# Antibody Fv designs against a DUF1857-domain-containing protein

The target was a DUF1857-domain-containing protein from leotiomyceta.

Target sequence: MVTFNFAYTAPINPPGASPVLTPAQVWTGLQYKVRRAEKFVPVITACEVISEELPASRADGQHVITRRATFAEGAGPKGGGTIVEVCRLYAPCRIDFGQEDGTTVGNYVSVGLAGELMMTYVFEWRVEGVVEGSERARELEGGYVKMAKMAVEGSIDTIRKIVKGEIAMD

Starting Fv, numbered sequentially along each chain: VH: EVQLVESGPGLVQPSQSLSITCTVSGFLLKLYSIHWVRQSPGKGLEWLGVIFIFSTKKYNAAFISRLSITKDNSKSQVFFKMNSLQPNDTAVYYCDRRFGGGRPEAYWGQGTLVTVSA VL: DVLMTQSPLSLPVSLGDQASISCRSSQTLLDPKGINKLEWYLQKPGQSPKLLIYKASNRAYGVPDRFSGSGSGTDFTLKISRVEAEDLGVYYCFQNLQYPYTFGGGTKLEIK

Co-folded model of the target and the binder:
């Protein structure tokens, strides 16, 4: 079993960004993405909320969403099929995703030194049947890195388009 | 439990405005689109419009000149306003939450009857 | 606007019969990804409509397998393999491909 760790950060409002996204808009957009990942990630064909537990309905006050993402054949971290994730939401800035295989993803909205909004995704992929240091391991890692960058940048871009009214909502 | 409840005036005089409040519970309004549909004997089911998660809207062109949909996420309320009602606007008015993901769901309110006196 | 035409308007049946309801659209309901944007709803007396079928052929959660949807493009069919008393009411087809979204005129499923 091999693990791959990667973190990627991009500015939410780089120079020239229009509209300028607020923290509230970004947080709402990420919560929407949890439910409608297929609108954000091209290789995801369907996203199904299996259950949602609002903070008021839990003794621990935690917001928990279990979701299933379906990938196009030959696409995604498993080459297709479905991935079930337990999503734990920490308003106003953090979502943690846990998969059955122990893979984890974190989605974070942070503030830089000058007050600028940044989006960081943190990944730990757990992969069985792969030898550490092998060519297969390097190939998988390269693909995961590309996917991570696309996920961060694509999330920012999609949220901005939704705020502009450029993406059909349903 | 997801619920939507419409609250309207019941009776409206011709040429007056209709205001209906859709109060939702069991979900975060800011994360879902809310659609409005009415049902009348003469026209059946008619889709009227939608308000999206960032409050952008789409209206049925037949109603766009007299329809306004707004919301207050903090109150979990969606507001439907239609001007210049006539007797043929008599209908049951519904709000509904549609979800088009991998397992689509459609949650409708019970509806509120609005009668426009002749 | 996309015109949705249902037939028959009324469908009298005996319990246990098979029922078949037709819906035609004035233009294709296939989206660019090849997905039919066609839904079926049941409205029981005194109730709001409830989703039965989405994407022309997929059953919504909790819908019994005696309901099946078929068809593509402009011609769609809802079938009930063995009608039960709880299936009585008015069935509507609905398109969500383009605004304004539109419903069929309804088909009333009722006892002979």
């Amino acid at each position: 079993m091999v693990t791959f760790n990667f973190a990627y950060t991009a500015p939410i409002n780089p120079p020239g960004a229009s509209p300028v996204l607020t923290p509230a808009q970004v947080w709402t957009g990420l919560q929407y993405k949890v439910r409608r990942a297929e609108k954000f990630v091209p290789v995801i064909t369907a996203c199904e909320v299996i259950s949602e537990e609002l903070p008021a309905s839990r003794a621990d006050g935690q917001h928990v969403i279990t979701r299933r993402a379906t990938f196009a054949e030959g696409a995604g971290p498993k080459g297709g099929g479905t991935i079930v994730e337990v999503c734990r939401l920490y308003a106003p800035c953090r979502i943690d995703f846990g998969q059955e295989d122990g893979t984890t993803v974190g989605n974070y909205v942070s503030v830089g030194l000058a007050g600028e909004l940044m989006m960081t995704y943190v990944f730990e992929w757990r992969v069985e049947g792969v030898v550490e240091g092998s060519e297969r391991a390097r190939e998988l890692e390269g693909g995961y890195v590309k996917m991570a960058k696309m996920a961060v940048e694509g999330s920012i871009d999609t949220i901005r388009k939704i705020v502009k009214g450029e993406i059909a909502m349903d | 439990e997801v619920q939507l409840v419409e609250s309207g005036p019941g009776l409206v005089q011709p040429s007056q405005s209709l205001s209906i409040t859709c109060t939702v519970s069991g979900f975060l309004l800011k994360l879902y689109s809310i659609h409005w549909v009415r049902q009348s004997p003469g026209k059946g089911l008619e889709w009227l419009g939608v308000i999206f998660i960032f409050s952008t809207k789409k209206y049925n062109a037949a109603f766009i000149s007299r329809l306004s949909i707004t919301k207050d996420n903090s109150k979990s309320q969606v507001f439907f306003k239609m001007n210049s009602l006539q007797p043929n606007d008599t209908a049951v008015y519904y709000c509904d939450r549609r979800f088009g993901g991998g397992r689509p769901e459609a949650y409708w309110g019970q509806g509120t009857l609005v009668t426009v006196s002749a | 606007d996309v015109l949705m035409t249902q037939s028959p308007l009324s469908l009298p049946v005996s319990l246990g019969d098979q029922a078949s309801i037709s819906c035609r659209s004035s233009q294709t309901l296939l989206d660019p990804k090849g997905i039919n944007k066609l839904e079926w709803y049941l409205q029981k007396p005194g109730q709001s409509p409830k989703l039965l079928i989405y994407k022309a052929s997929n059953r919504a959660y909790g819908v019994p397998d005696r309901f099946s949807g078929s068809g593509s493009g402009t011609d769609f069919t809802l079938k009930i393999s063995r009608v039960e008393a709880e299936d009585l009411g008015v069935y509507y087809c609905f398109q969500n491909l383009q605004y304004p979204y539109t419903f069929g005129g309804g088909t009333k499923l009722e006892i002979k």

All structures and binding outcomes described here were predicted by computation, not measured.

## H:S33I/H:H35R

The replacements H:S33I/H:H35R weakened the modelled interaction. (H: and L: mark the antibody's heavy and light chains; unprefixed residues belong to the target.) In CDR-H1, H:Ile33 packed against Met169 and Asp170, which the serine had only grazed. However, H:Arg35 lost the histidine's hydrogen bond to Asp170, and H:Arg103 lost its packing and salt bridge with Glu48. These losses may have outweighed the new packing. The starting design remained the current lead.

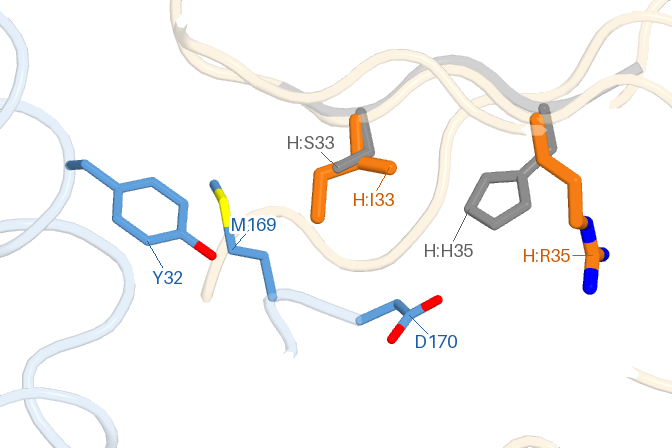
H:S33I/H:H35R beside Tyr32, Met169 and Asp170, with old side chains in gray, new ones in orange and target residues in blue. Here and below, any dashes link polar atoms that lie close in one sampled model; the text goes by what most predictions agree on, which may be fewer bonds.

## H:L31P

With H:L31P, the modelled interaction became much weaker. H:Leu31 in CDR-H1 had rested against Thr28, Gln31, Tyr32 and Arg35 on a target helix, whereas proline reached only Arg35. H:Lys30 and H:Ile53 picked up Thr28, but contacts with Ile162, Cys47 and Glu48 were lost elsewhere. Proline's short, rigid ring probably could not span this surface.

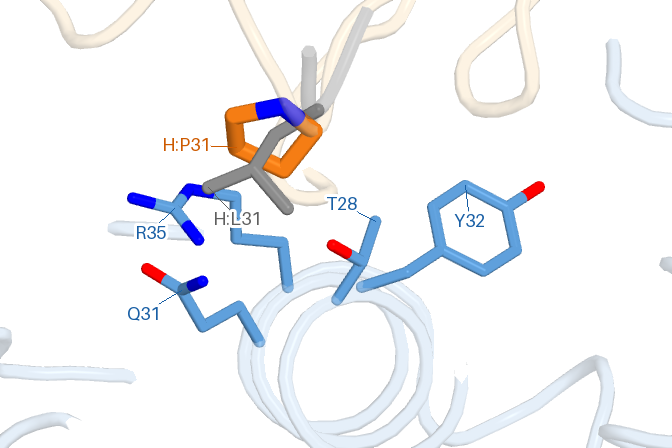
H:L31P with Thr28, Gln31, Tyr32 and Arg35.

## H:G26K/H:Y32L/H:S33F/H:G100E

The design H:G26K/H:Y32L/H:S33F/H:G100E was far inferior by the score and could not be placed reliably on the target. Beforehand, H:Tyr32 had packed on Arg35, H:Gly26 had made no steady contact, and H:Ser33 and H:Gly100 had both skimmed Asp170. Crowding or charge repulsion near that aspartate was possible, but no single replacement could be blamed.

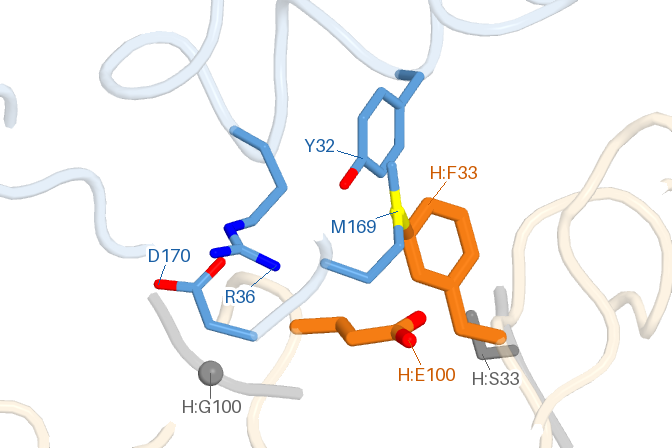
H:G100E and H:S33F with Tyr32, Arg36, Met169 and Asp170.

## H:L28P/H:F99D

H:L28P/H:F99D strengthened the modelled interaction and became the current lead. In CDR-H1, H:Pro28 brushed Arg35, where leucine had brushed Gln31 and His63. In CDR-H3, H:Asp99 gave up the phenylalanine's packing on Arg35 and Arg36 and formed no steady contact. The contacts did not explain the gain, although a stiffer loop or an acid near those arginines might have helped.

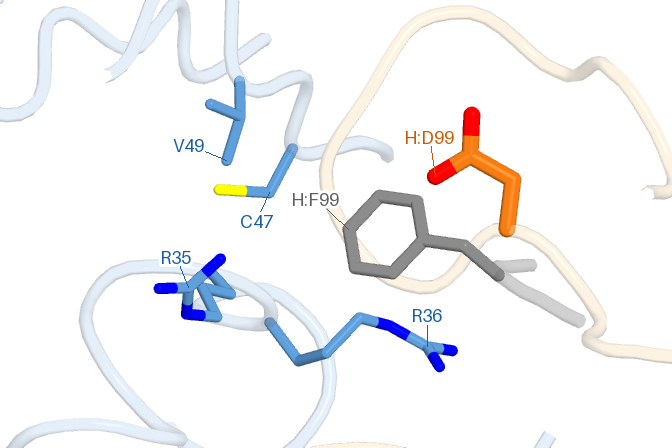
H:F99D with Arg35, Arg36, Cys47 and Val49.

## H:T56V

The single replacement H:T56V was superior by the score and was carried forward. H:Thr56 in CDR-H2 had packed on Gly165. Valine kept that contact and added Val163 at the end of a target helix, while H:Phe52 gained packing on Asp170. Valine resembles threonine with a methyl in place of the hydroxyl, so this patch appeared to prefer a nonpolar partner.

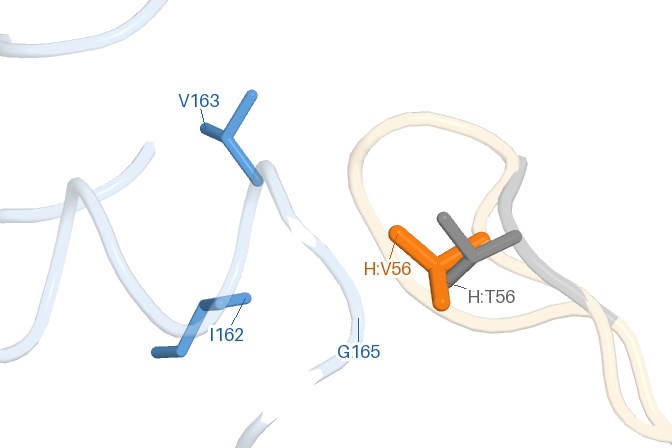
H:T56V with Ile162, Val163 and Gly165.

## H:E105V

H:E105V left the modelled interaction essentially unchanged. Neither glutamate nor valine at this CDR-H3 position contacted the target steadily, which probably explained why the charge mattered so little. The current lead stood.

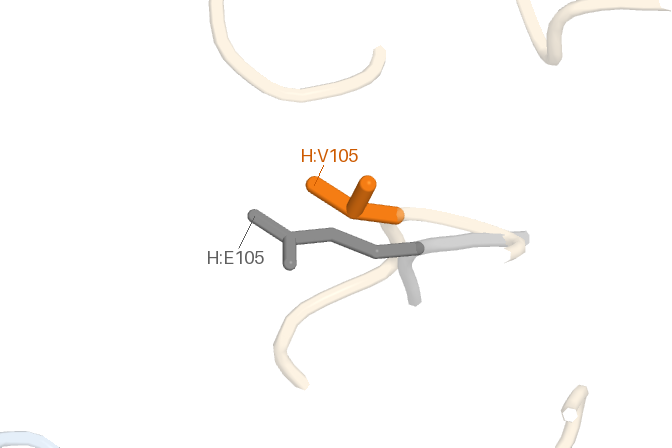
H:E105V, with no target residue near enough to be drawn.

## H:S55N/H:G101S

The pair H:S55N/H:G101S was about level with the current lead and was not kept. H:55 in CDR-H2 stayed clear of the target. H:Gly101 in CDR-H3 had lightly touched Arg36, Glu38 and Cys47, whereas serine packed on Glu38 and hydrogen-bonded to it and to the Thr45 backbone. L:Lys33 also gained packing on Pro42. New hydrogen bonds must displace bonds to water, which may have cancelled their benefit.

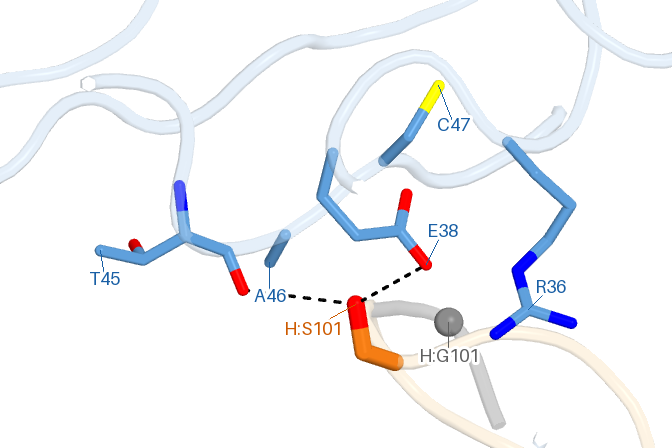
H:G101S with Arg36, Glu38, Thr45, Ala46 and Cys47.

## H:S33T/H:F52Y/H:K58F/L:K33R

Under H:S33T/H:F52Y/H:K58F/L:K33R, the modelled interaction weakened sharply. H:Tyr52 added packing on Ala168 and a hydrogen bond to Asp170, while H:Thr33 remained marginal. H:Phe58 could not reproduce the lysine's hydrogen bond to the Gly165 backbone, and L:Arg33 in CDR-L1 bonded to the backbone of Pro42 instead of Glu38. The lost Gly165 bond was a plausible cost, but it was not tested alone.

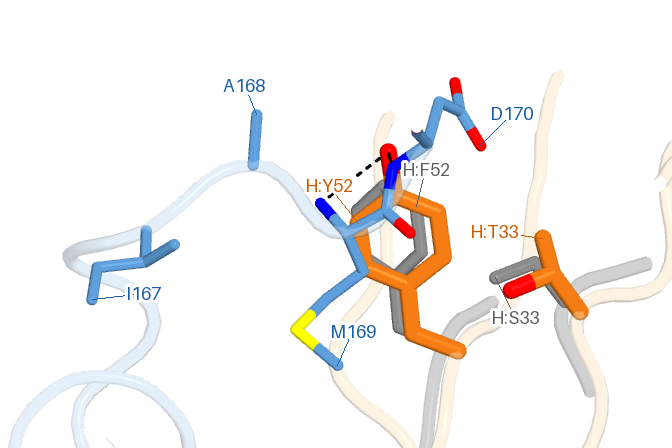
H:F52Y and H:S33T with Ile167, Ala168, Met169 and Asp170.

## H:P28A/H:R103Y/L:K55W/L:Y101E

H:P28A/H:R103Y/L:K55W/L:Y101E proved inferior by the score. H:Tyr103 packed on Glu48 as arginine had, but without a positive charge. H:Ala28 and L:Trp55 lost faint contacts, and L:Glu101 lost the tyrosine's hydrogen bond to Asp170. CDR-H3 gained a salt bridge from H:Asp99 to Arg36 and a backbone bond to Val49, but H:Gly102 lost its backbone bond to Cys47. Disturbed pairing with this target strand may have contributed.

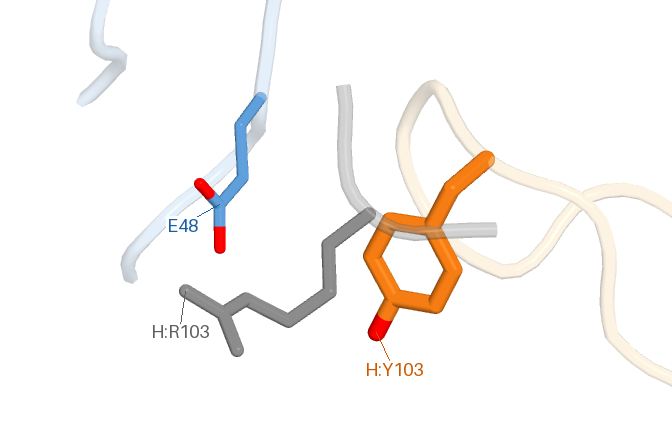
H:R103Y with Glu48.

## L:Y101L

On its own, L:Y101L made little difference to the modelled interaction, and the current lead was retained. Leucine in CDR-L3 gave up the hydrogen bond to Asp170, and H:Phe52 lost its packing there, while L:Lys33 gained contacts with Pro42. The tyrosine's bond therefore seemed dispensable, or at least easily offset.

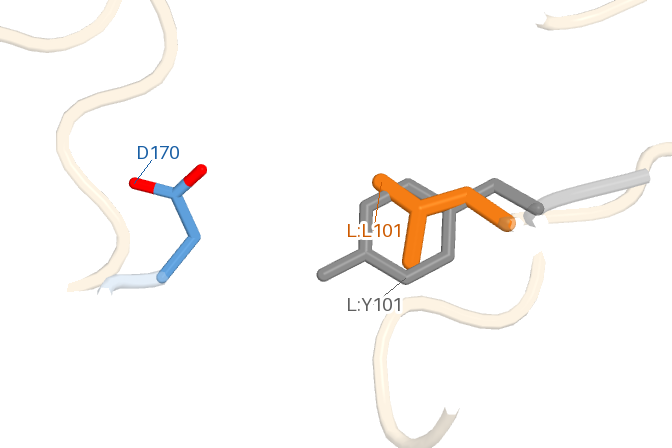
L:Y101L with Asp170.

## H:G101S/H:A106G

For H:G101S/H:A106G, the modelled interaction held steady, so neither replacement was adopted. H:106 in CDR-H3 lacked steady contact before and after. This time H:Ser101 only skimmed Arg35, Arg36 and the strand from Cys47 to Val49, suggesting that its hydrogen bonds depended on the surrounding sequence.

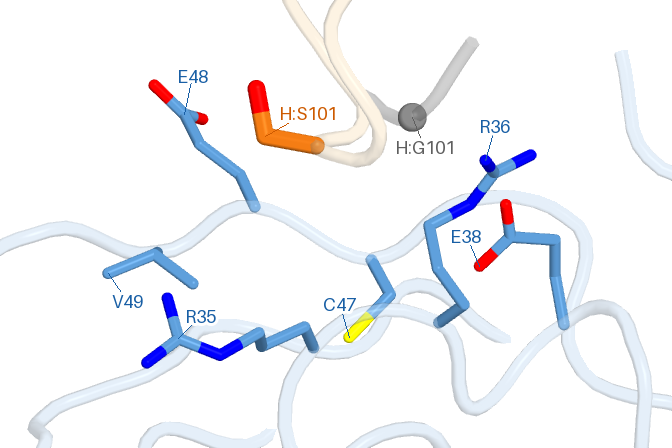
H:G101S with Arg35, Arg36, Glu38, Cys47, Glu48 and Val49.

## H:I53L/H:G100E/H:G101V/H:R103N

The combination H:I53L/H:G100E/H:G101V/H:R103N was far inferior by the score, with no dependable binding mode. H:Ile53 in CDR-H2 had packed against Tyr32, Ile162 and Met169, and H:Arg103 against Glu48, while both glycines had lain near Arg36 and Glu38. Reshaping the hydrophobic contact and restricting CDR-H3 could each have hurt. H:G100E had now appeared in both designs with an uncertain pose, though never alone.

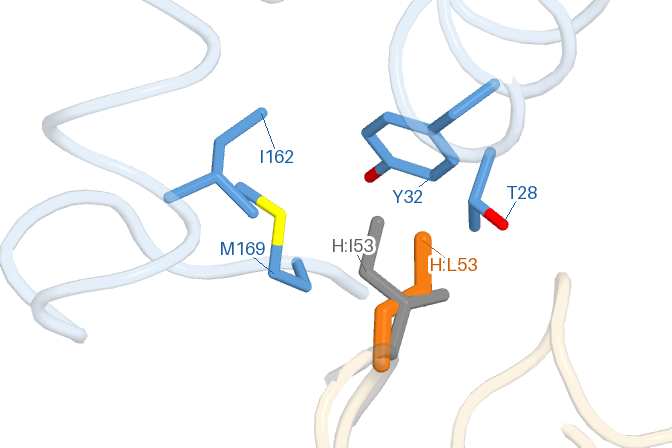
H:I53L with Thr28, Tyr32, Ile162 and Met169.

## H:I53D/L:Y101N

H:I53D/L:Y101N greatly weakened the modelled interaction and again left the pose uncertain. Because L:Tyr101 and its bond to Asp170 had proved replaceable, suspicion fell mainly on H:Asp53. A carboxylate would be costly to bury among Tyr32, Ile162 and Met169, although asparagine's share was not separated.

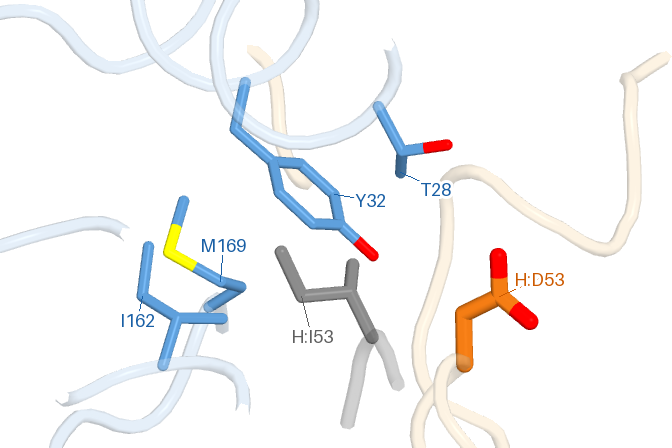
H:I53D with Thr28, Tyr32, Ile162 and Met169.

## H:L31F/H:V56Q

After H:L31F/H:V56Q, the modelled interaction was weaker. H:Phe31 kept Gln31 and Arg35 but packed on Thr28 in place of Tyr32. H:Gln56 kept Val163 and hydrogen-bonded to its backbone, yet lost Gly165. Elsewhere, H:Tyr32 lost a hydrogen bond to Arg35, and H:Phe52 its packing on Asp170. Either larger side chain may have fitted less snugly than its predecessor.

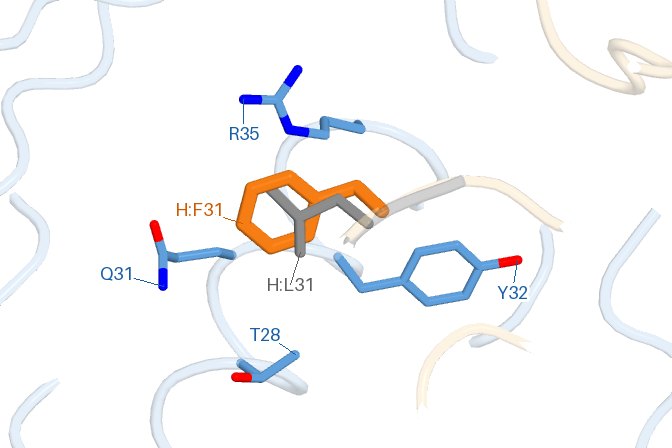
H:L31F with Thr28, Gln31, Tyr32 and Arg35.

## H:F52Q/H:G100L/H:G101S/L:P32S

With H:F52Q/H:G100L/H:G101S/L:P32S, the modelled interaction grew stronger, and this design became the current lead. H:Ser101 packed on Arg36 and hydrogen-bonded to Glu38 and the Cys47 backbone. H:Gln52 kept Met169 but released Asp170, H:Leu100 grazed Arg36 and Asp170, and L:32 stayed off the target. Serine had brought no gain in earlier designs, so it could not take the credit alone. The neighboring leucine may have helped position it.

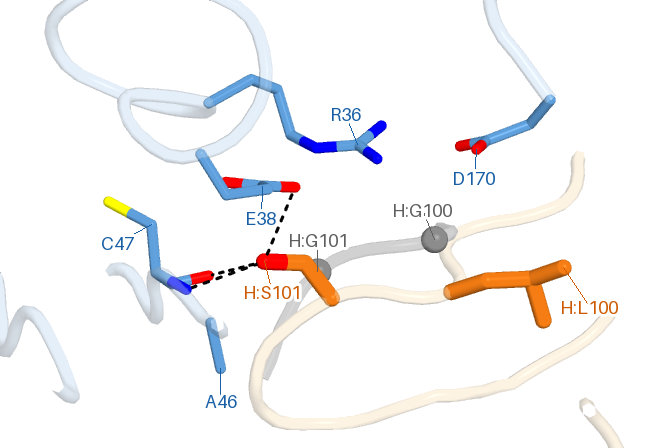
H:G101S and H:G100L with Arg36, Glu38, Ala46, Cys47 and Asp170.

## H:L31V/H:Y32R/H:V56Y/H:D99N

H:L31V/H:Y32R/H:V56Y/H:D99N fell far below the current lead by the score. H:Val31 lost Tyr32, H:Arg32 only grazed the like-charged Arg35, and H:Tyr56 lost Val163. H:Lys58 also lost its bond to Gly165, and H:Ser101 its packing on Arg36. H:Asn99 removed a negative charge near Asp170, and new contacts formed with Leu54 and Met169, but these apparently could not offset the poorer fit against the helices.

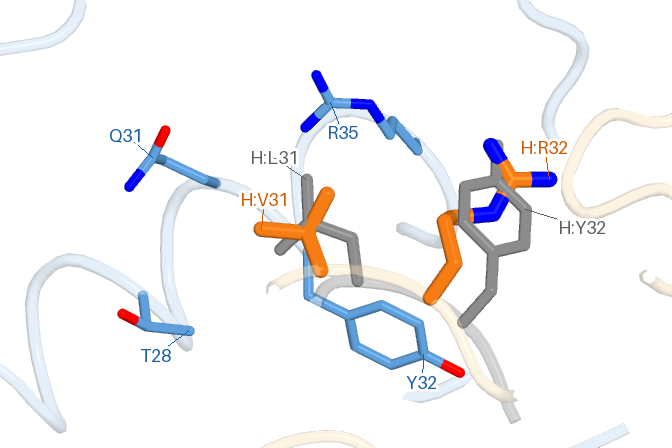
H:L31V and H:Y32R with Thr28, Gln31, Tyr32 and Arg35.

## H:Y32F/H:L100H

The design H:Y32F/H:L100H gave a comparable modelled interaction and was not adopted. H:Phe32 had looser contact with Arg35 than the tyrosine, while H:His100 packed on Asp170 and hydrogen-bonded to it through its own backbone. A small loss and a small gain may have balanced.

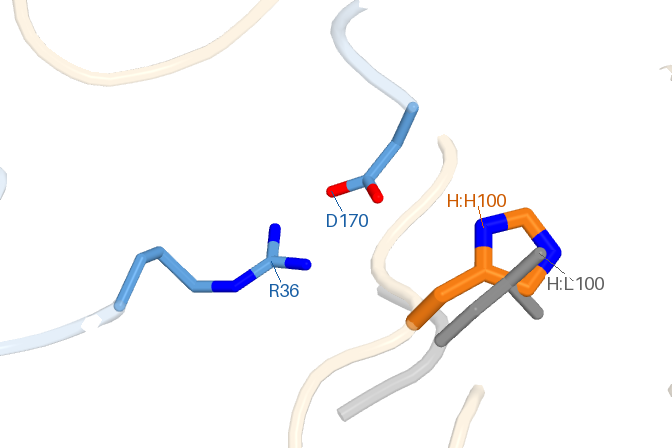
H:L100H with Arg36 and Asp170.

## The final design and what the predictions favored

The best design carried H:L28P/H:F52Q/H:T56V/H:F99D/H:G100L/H:G101S/L:P32S. It was far superior to the start by the score, and its interface was predicted with confidence.

Final sequence: VH: EVQLVESGPGLVQPSQSLSITCTVSGFPLKLYSIHWVRQSPGKGLEWLGVIQIFSVKKYNAAFISRLSITKDNSKSQVFFKMNSLQPNDTAVYYCDRRDLSGRPEAYWGQGTLVTVSA VL: DVLMTQSPLSLPVSLGDQASISCRSSQTLLDSKGINKLEWYLQKPGQSPKLLIYKASNRAYGVPDRFSGSGSGTDFTLKISRVEAEDLGVYYCFQNLQYPYTFGGGTKLEIK

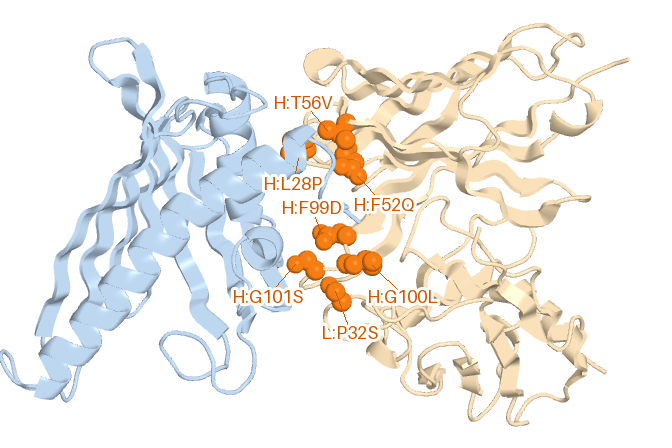
The whole final complex, with the target in pale blue, the binder in pale orange and side chains that differ from the start as orange spheres.

The predictions favored well-fitted nonpolar side chains against the target's helices. Leucine at H:31 covered Gln31, Tyr32 and Arg35, and every alternative tried lost Tyr32. H:Ile53 met Tyr32 and Met169, while H:Phe54, which was never varied, covered Gln25, Thr28, Ile162 and Val163. Compact valine at H:56 spanned Val163 and Gly165 and was the only gain traced to a single replacement. An aromatic ring at H:32 suited Arg35.

Around this core, the favored contacts were polar: H:His35 with the Asp170 backbone, H:Lys58 with the Gly165 backbone, and H:Arg103 with Glu48. Small residues in CDR-H3 let H:Ser101 reach Glu38 and H:Gly102 pair with the Cys47 backbone. H:105 and L:101 tolerated nonpolar replacements.

The predictions argued most directly against proline at H:31. Evidence from combined replacements also cautioned against an acid at H:53 or H:100, larger side chains at H:33 or H:56, arginine at H:32 or H:35, and loss of the lysine at H:58. Extra hydrogen bonds alone did not reliably strengthen predicted binding.